# Shaping a helical minibinder against a Rap1a domain protein

A protein surface that mixes small, aromatic and charged side chains poses an awkward chemical problem. A binder must fit closely over the small residues and shield the rings from water, without burying a charge that has no partner. This site on a Rap1a immunity protein domain-containing protein from Commensalibacter offers such a mixture. Every structure and binding effect described here is a computational prediction, not a measurement.

Target sequence: MKTKIAVLLAGFGFMALSGAQHADAQRVTPLQAGKFLQLCKNEKALKTCDAYISGIADSVAYSKMFAKNQGDINAPAGFCIATNVSGKEMRDKVIAWMDGHSDKLSQPAGAAVFTALHDAYPCNTKKDGKQ

Starting binder: SSFLEVFLDMFKKYHGNTKNPDIEFGSAMGDFYAEVVEKHGDNYTEEQAKKDIEEFMKKRYLSS

Structure prediction before any mutation:
């Protein structure tokens, strides 16, 4: 039977190659926001916490510059963080956001951090001075 | 910088199709920064970073 042969060969041949992916567990499953929050509250892991947040912050800054280079000066930015904002300040904002949104901690850490920075650092560049 | 440019080029090469590329790009950069913060000392060069970025992208996206 043609379908029986195809299923067996495809399953064994390709699954053996995919087995190497399962050996790298930290890459396969995105870290949940709740686990990331615990990382950021651990004084021995603050460098890792800050590095993760800084990577997301840099991704938005670079994406905004890339959009401008393609002539889309109106491309939305996810957040606007001033250059003088420290890694500690960003960490404190992310922790505060996650502590206040326990119902969102089952989502991936990257999405939660992005949302926390979006809420903490809005892009309000209007210069008309109205209140 | 040349580092961010290399990271973006390799991300575009390896990441494939995704529903939310901005969040996936941010997550990839965050994961990479976190991965290398424990590996490097003060001698972490741009050449070493390029090698680590390529290894990172292959591990994250390549399914050969």

The binder has 64 residues and three helices. On helix 1, L4 and L8 rest against target Y62. Along helix 2, I23 meets target A111, F25 meets target S59, and M29 covers target G55, D58 and S59. Y33 lies over target A51, S54 and G55 and hydrogen-bonds to target D58, while V37 contacts target K47, T48 and A51.

Each step modifies the parent, the best design so far. Residues belong to the binder unless marked as the target's.

## Step 1: L8F

L8, on helix 1 against target Y62, becomes phenylalanine. The change is predicted to be very harmful, leaving no reliable binding pose. Both side chains are hydrophobic, so the difficulty may be shape: a rigid ring needs room that leucine does not.

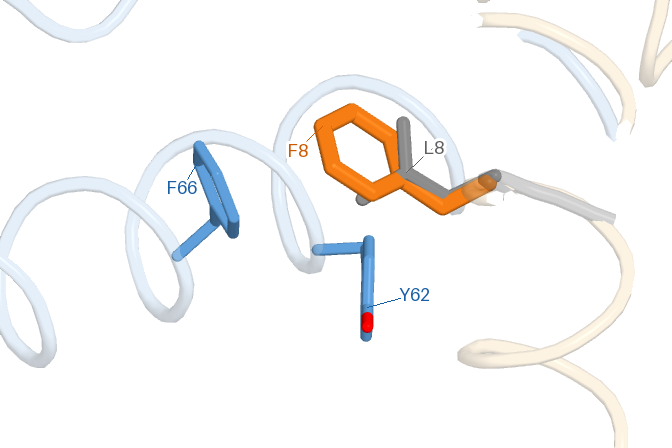
L8F overlaid on the parent's pose near target Y62 and F66, with the old side chain gray, the new one orange and target residues blue. Only one of the repeated predictions is pictured each time, with dashes for its possible hydrogen bonds; the text follows the consensus of the predictions, so the two can differ.

## Step 2: H15R

Arginine replaces H15, a loop residue with no stable target contact. This is predicted to be helpful, and the variant becomes the parent. R15 finds no lasting partner either, but the binder repositions and E38 meets target T48, suggesting an indirect benefit.

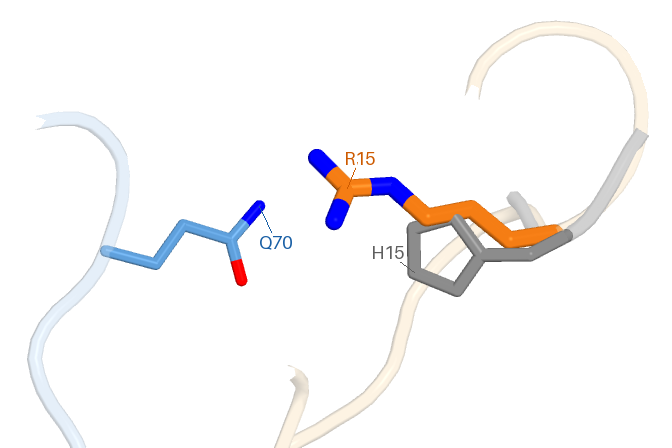
H15R near target Q70, with the old binder overlaid on the new pose.

## Step 3: D22L+E35F+Y44W+L62K

D22 on helix 2 grazes target F114, and loop residue Y44 grazes target T3. E35 (helix 2) and L62 (helix 3) have no regular partners. The combination is predicted to be harmless but no real gain, so the parent stays.

In a shifted pose, L22 lies against target F114, D31 meets target Y52 and D42 meets target K47. However, W44 is disengaged and R60 approaches the similarly charged target R27. Repulsion may offset the added packing.

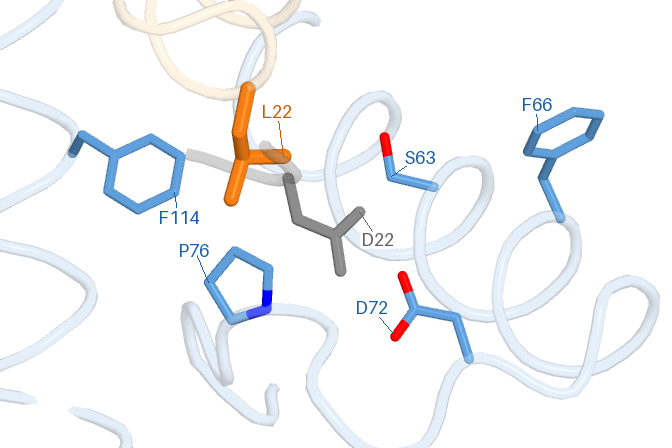
D22L with target S63, F66 and F114.

## Step 4: M10Y+V37Y

Tyrosines replace M10, uninvolved in the interface on helix 1, and V37, which contacts target K47 and A51 from helix 2. The pair is predicted to be strongly harmful. The binder moves, neither ring engages the target, and E38 leaves target T48. Extra bulk at either position could be responsible.

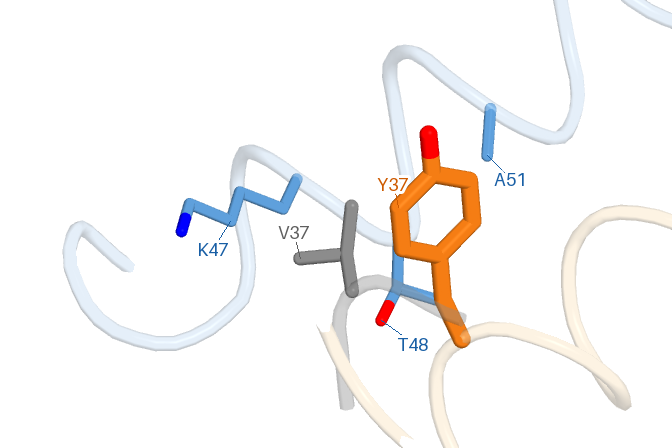
V37Y with target K47, T48 and A51.

## Step 5: I23T+N43D+D52E+S63D

I23 on helix 2 sits against target A111 and F114. In the loops, N43 contacts target A6 and V7, and S63 brushes target A25 and Q26. D52 on helix 3 has no stable partner. Together the changes are predicted to be very harmful. The pose moves, and none of the new residues holds a contact. Shrinking the hydrophobic I23 is one plausible cause, added negative charge another.

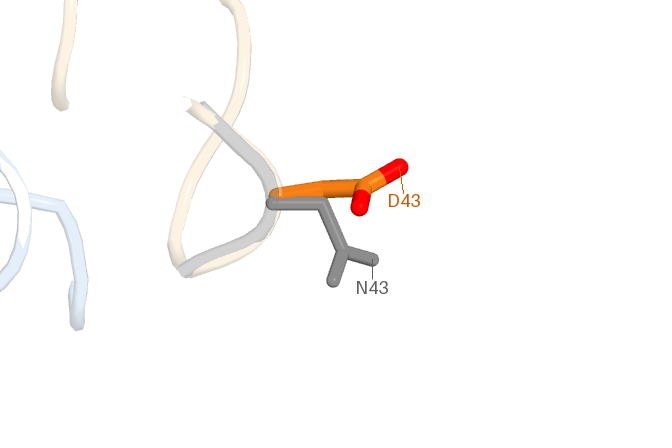
N43D with the old binder overlaid on the new pose and no target residue near enough to draw.

## Step 6: E55N

E55 on helix 3, which makes no consistent target contact, becomes asparagine. The prediction is that this is severely harmful, and the binder cannot be placed with confidence. Contacts do not explain it, though asparagine is a poor helix former and may unsettle the fold.

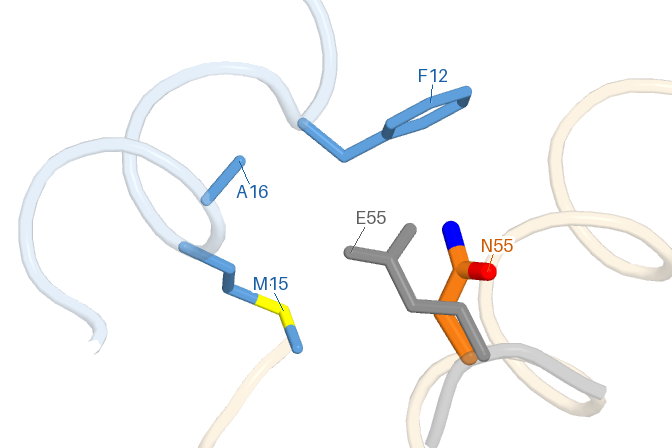
E55N overlaid on the parent's pose near target F12, M15 and A16.

## Step 7: H40N

H40 on helix 2 only skims target V7. Replacing it with asparagine is predicted to be very harmful, with no dependable pose. So light a contact hardly accounts for this, and histidine may instead support the end of its helix.

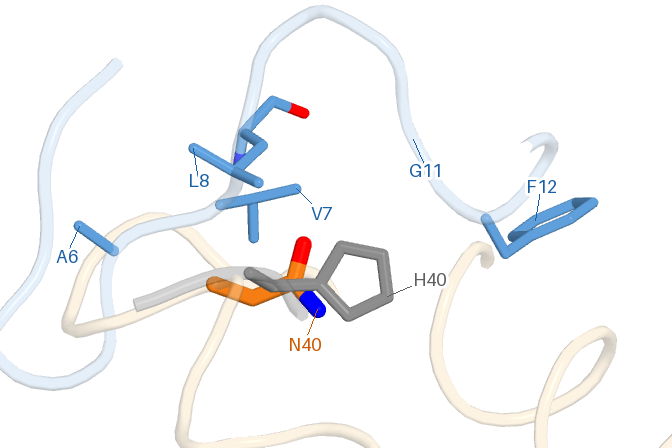
H40N overlaid on the parent's pose near target A6, V7 and L8.

## Step 8: S27L+G41I+D42V+D52I

Four positions become hydrophobic. S27 on helix 2 lightly touches target Y52, I56 and G110, and loop residue D42 forms a salt bridge with target K47. Neighboring G41 and helix 3's D52 lack stable contacts. The set is predicted to be highly harmful, and no clear pose emerges. Crowding, a stiffer loop or the missing charge pair could each contribute.

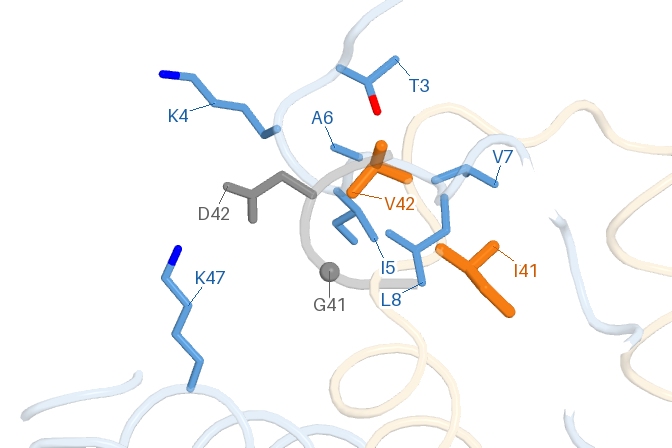
G41I+D42V overlaid on the parent's pose near target A6, V7 and K47.

## Step 9: R15N+N43F+Q48V+K59D

Of these residues, only N43 engages the target, reaching from its loop to target A6 and V7. R15 sits in another loop, and Q48 and K59 on helix 3. This combination is predicted to be harmful. The binder shifts and none of the replacements keeps a target contact, but the cause cannot be assigned to one change.

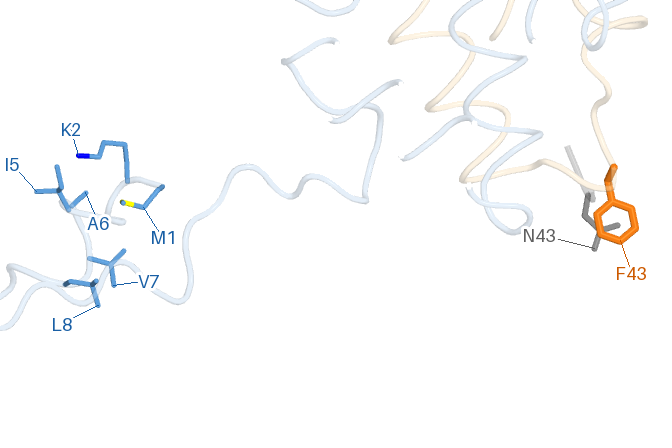
N43F with target I5, A6, V7 and L8.

## Step 10: D42V

Loop residue D42, the salt-bridge partner of target K47, now changes alone. Valine here is predicted to be very harmful, yielding no trustworthy pose. It cannot pair with lysine, and its branched shape may suit the loop poorly. This change could by itself account for step 8.

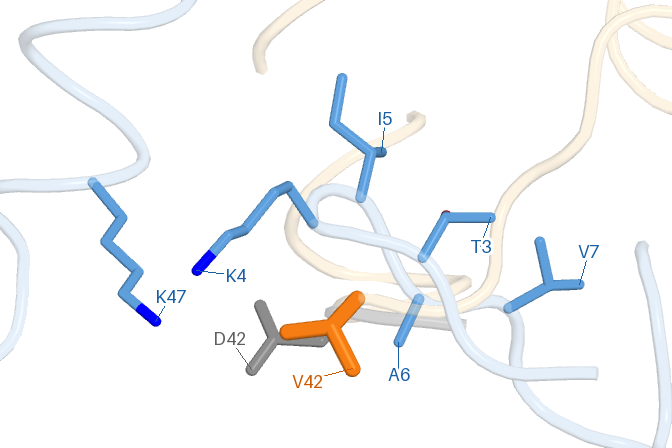
D42V overlaid on the parent's pose near target A6, V7 and K47.

## Step 11: L4F+H40Y+Y44F+D52E

L4 on helix 1 contacts target Y62. H40 (helix 2) and Y44 (loop) graze target V7 and T3 respectively, while D52 (helix 3) is unengaged. The changes are predicted to be strongly harmful. Each looks fairly conservative, and without a reliable pose the cause stays unresolved.

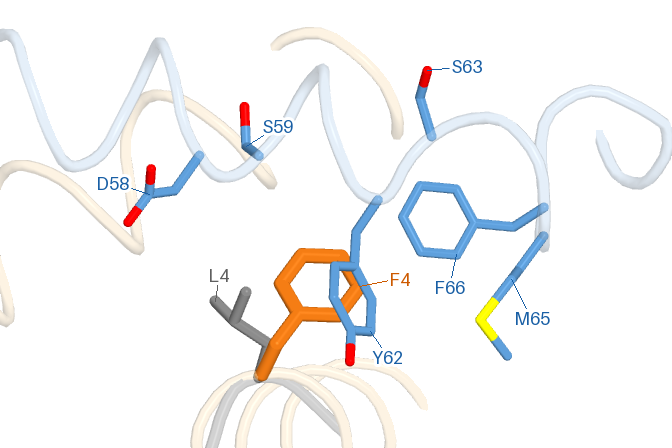
L4F overlaid on the parent's pose near target Y62, M65 and F66.

## Step 12: I23E+M29L+Y44F+A49V

On helix 2, I23 meets target A111 and F114, and M29 spans target G55, D58 and S59. Loop residue Y44 brushes target T3, and A49 on helix 3 has no target partner. Changing all four is predicted to be severely harmful, and the binder's placement becomes uncertain. Glutamate may be costly to bury on a nonpolar patch, and branched leucine may fit less easily than flexible methionine.

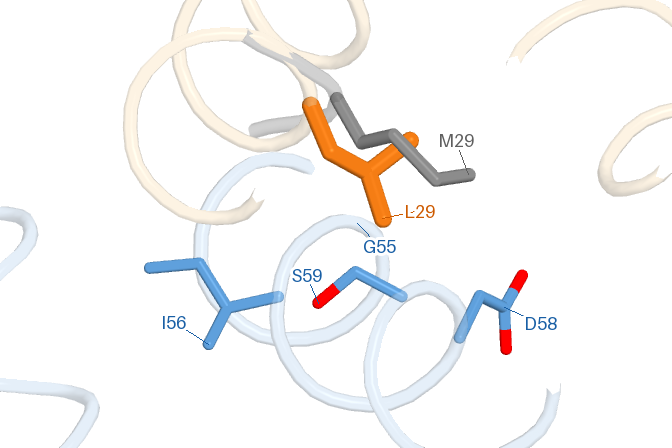
M29L overlaid on the parent's pose near target G55, I56, D58 and S59.

## Step 13: V37Y+D52E

V37 on helix 2 touches target K47 and A51, whereas D52 on helix 3 has no lasting contact. This pair is predicted to be helpful and joins H15R in the new parent.

As the pose adjusts, Y37 lies against target K47 and T48, and D22 settles onto target F114. E52 stays unengaged. A ring can cover the hydrocarbon part of lysine, which may help here. Yet both changes also appear in harmful combinations, so any benefit seems to depend on context.

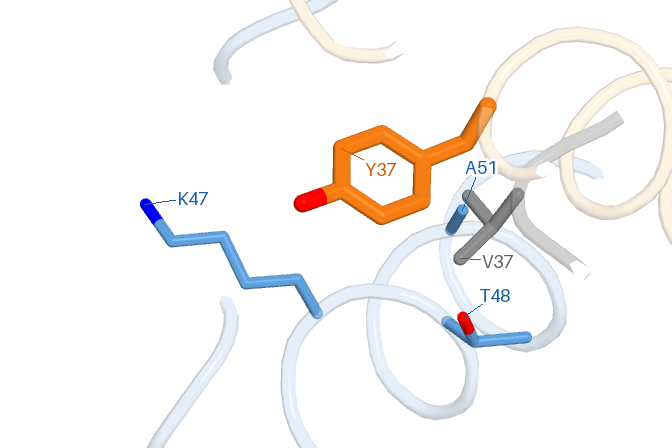
V37Y with target K47, T48 and A51.

## Step 14: L4F+Y14N+Y33R+Y44F

Y33 on helix 2 covers target A51, S54 and G55 and hydrogen-bonds to target D58. On helix 1, L4 now only grazes target Y62, and Y14, like loop residue Y44, has no stable contact. The set is predicted to be very harmful.

In the altered pose, R33 forms a salt bridge with target D58, F4 meets target Y62 and D31 meets target Y52. But R33 misses target S54, L8 leaves target Y62, D22 leaves target F114 and M29 leaves target D58. The new charge pair apparently cannot compensate for the lost packing.

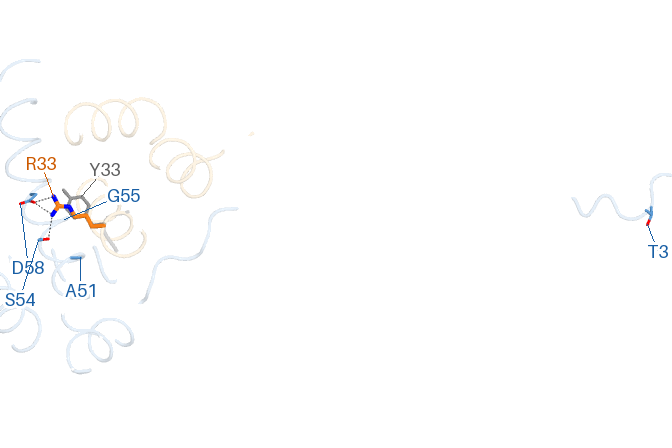
Y33R with target A51, S54, G55 and D58.

## Step 15: L4M+Y14L+G16P+E46D

L4 on helix 1 skims target Y62, while Y14 (helix 1), G16 (loop) and E46 (helix 3) hold no target contacts. These changes are predicted to be helpful, and all four pass into the parent.

The binder shifts, M4 rests on target Y62 and P16 on target H22. L14 forms a backbone-to-backbone hydrogen bond with target A23, R15 hydrogen-bonds to the backbone of target A23 and D24, and Y61 contacts target A23. D46 remains unengaged. Proline may stiffen the loop in a useful shape, although no change is tested alone.

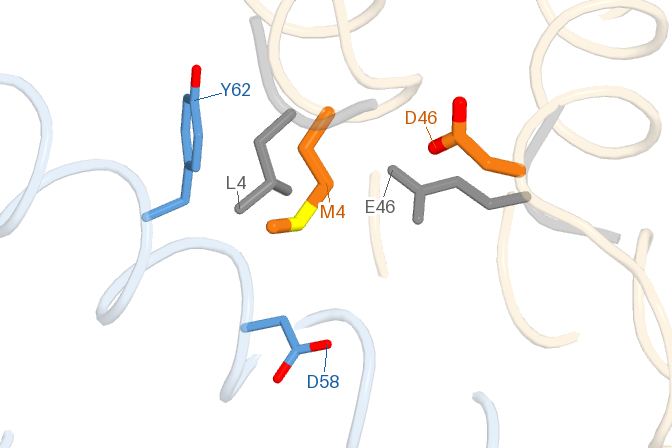
L4M+E46D with target D58 and Y62, the old binder overlaid on the new pose.

## Step 16: I23E+G26A

Both positions are on helix 2, with I23 against target A111 and F114, and G26 just touching target G55, I56 and S59. The pair is predicted to be highly harmful, with no convincing pose. A buried charge is again a suspect, and even alanine's methyl group may crowd the approach that glycine allows.

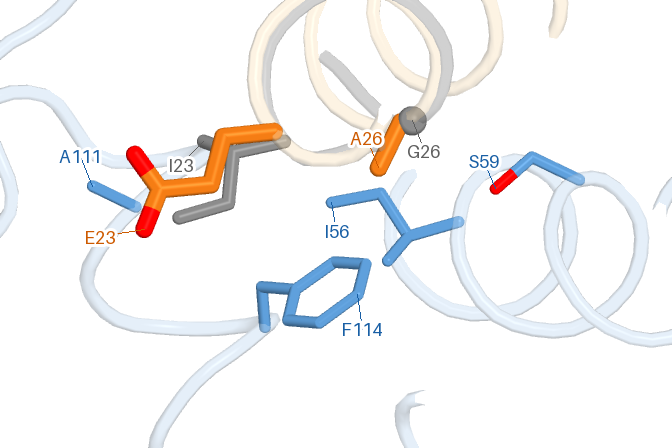
I23E+G26A overlaid on the parent's pose near target I56, S59, A111 and F114.

## Step 17: P16A+I53L

Loop residue P16 contacts target H22, and I53 on helix 3 has no regular target partner. Replacing both is predicted to be very harmful. A16 loses target H22, and the hydrogen bonds from L14 and R15 disappear. The displaced binder brings M4 to target M65 and M29 to target Y62, and D31 forms a salt bridge with target R27. The losses fit the idea that proline organizes the loop, though I53L may also matter.

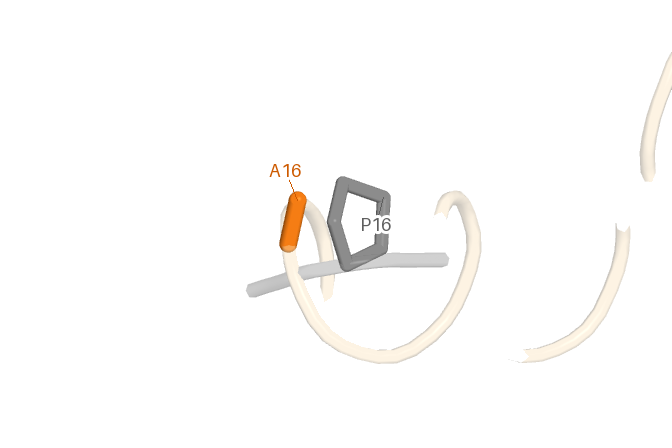
P16A with the old binder overlaid on the new pose and no target residue near enough to draw.

## The resulting design

The best design comes from step 15 and carries L4M+Y14L+H15R+G16P+V37Y+E46D+D52E. It is predicted to be far better than the start, with a confidently modelled interface.

Final binder: SSFMEVFLDMFKKLRPNTKNPDIEFGSAMGDFYAEVYEKHGDNYTDEQAKKEIEEFMKKRYLSS

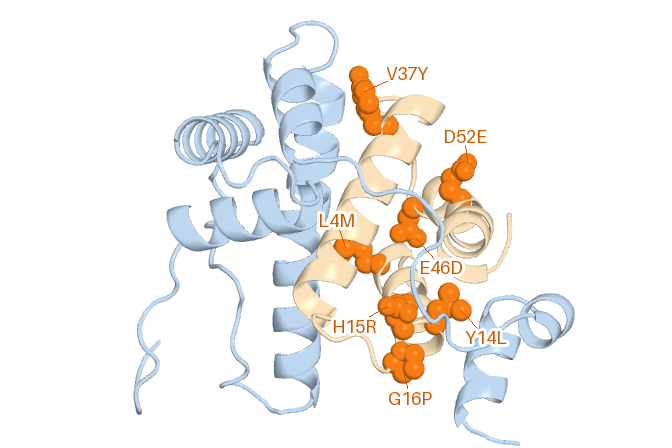
The final complex, with the target pale blue, the binder pale orange and side chains that differ from the start as orange spheres.

## What this target wants

The predictions favor a closely fitting helix 2: hydrophobic I23 on target A111 and F114, F25 and M29 around target S59, and aromatic Y33 covering small residues while hydrogen-bonding to target D58. Target K47 takes both the ring of Y37, in a suitable context, and the acidic D42.

They also favor aliphatic side chains at positions 4 and 8 against target Y62, and a loop with R15 and P16 alongside target H22 to A25. Nearby, R60 and Y61 engage target Q26.

The clearest things to avoid, each tested alone, are phenylalanine at position 8, valine at 42 and asparagine at 40 or 55. With less certainty, since they come only in combinations, the predictions also disfavor polar residues at 23, added bulk at 26 or 27, arginine at 33 and removal of the proline at 16.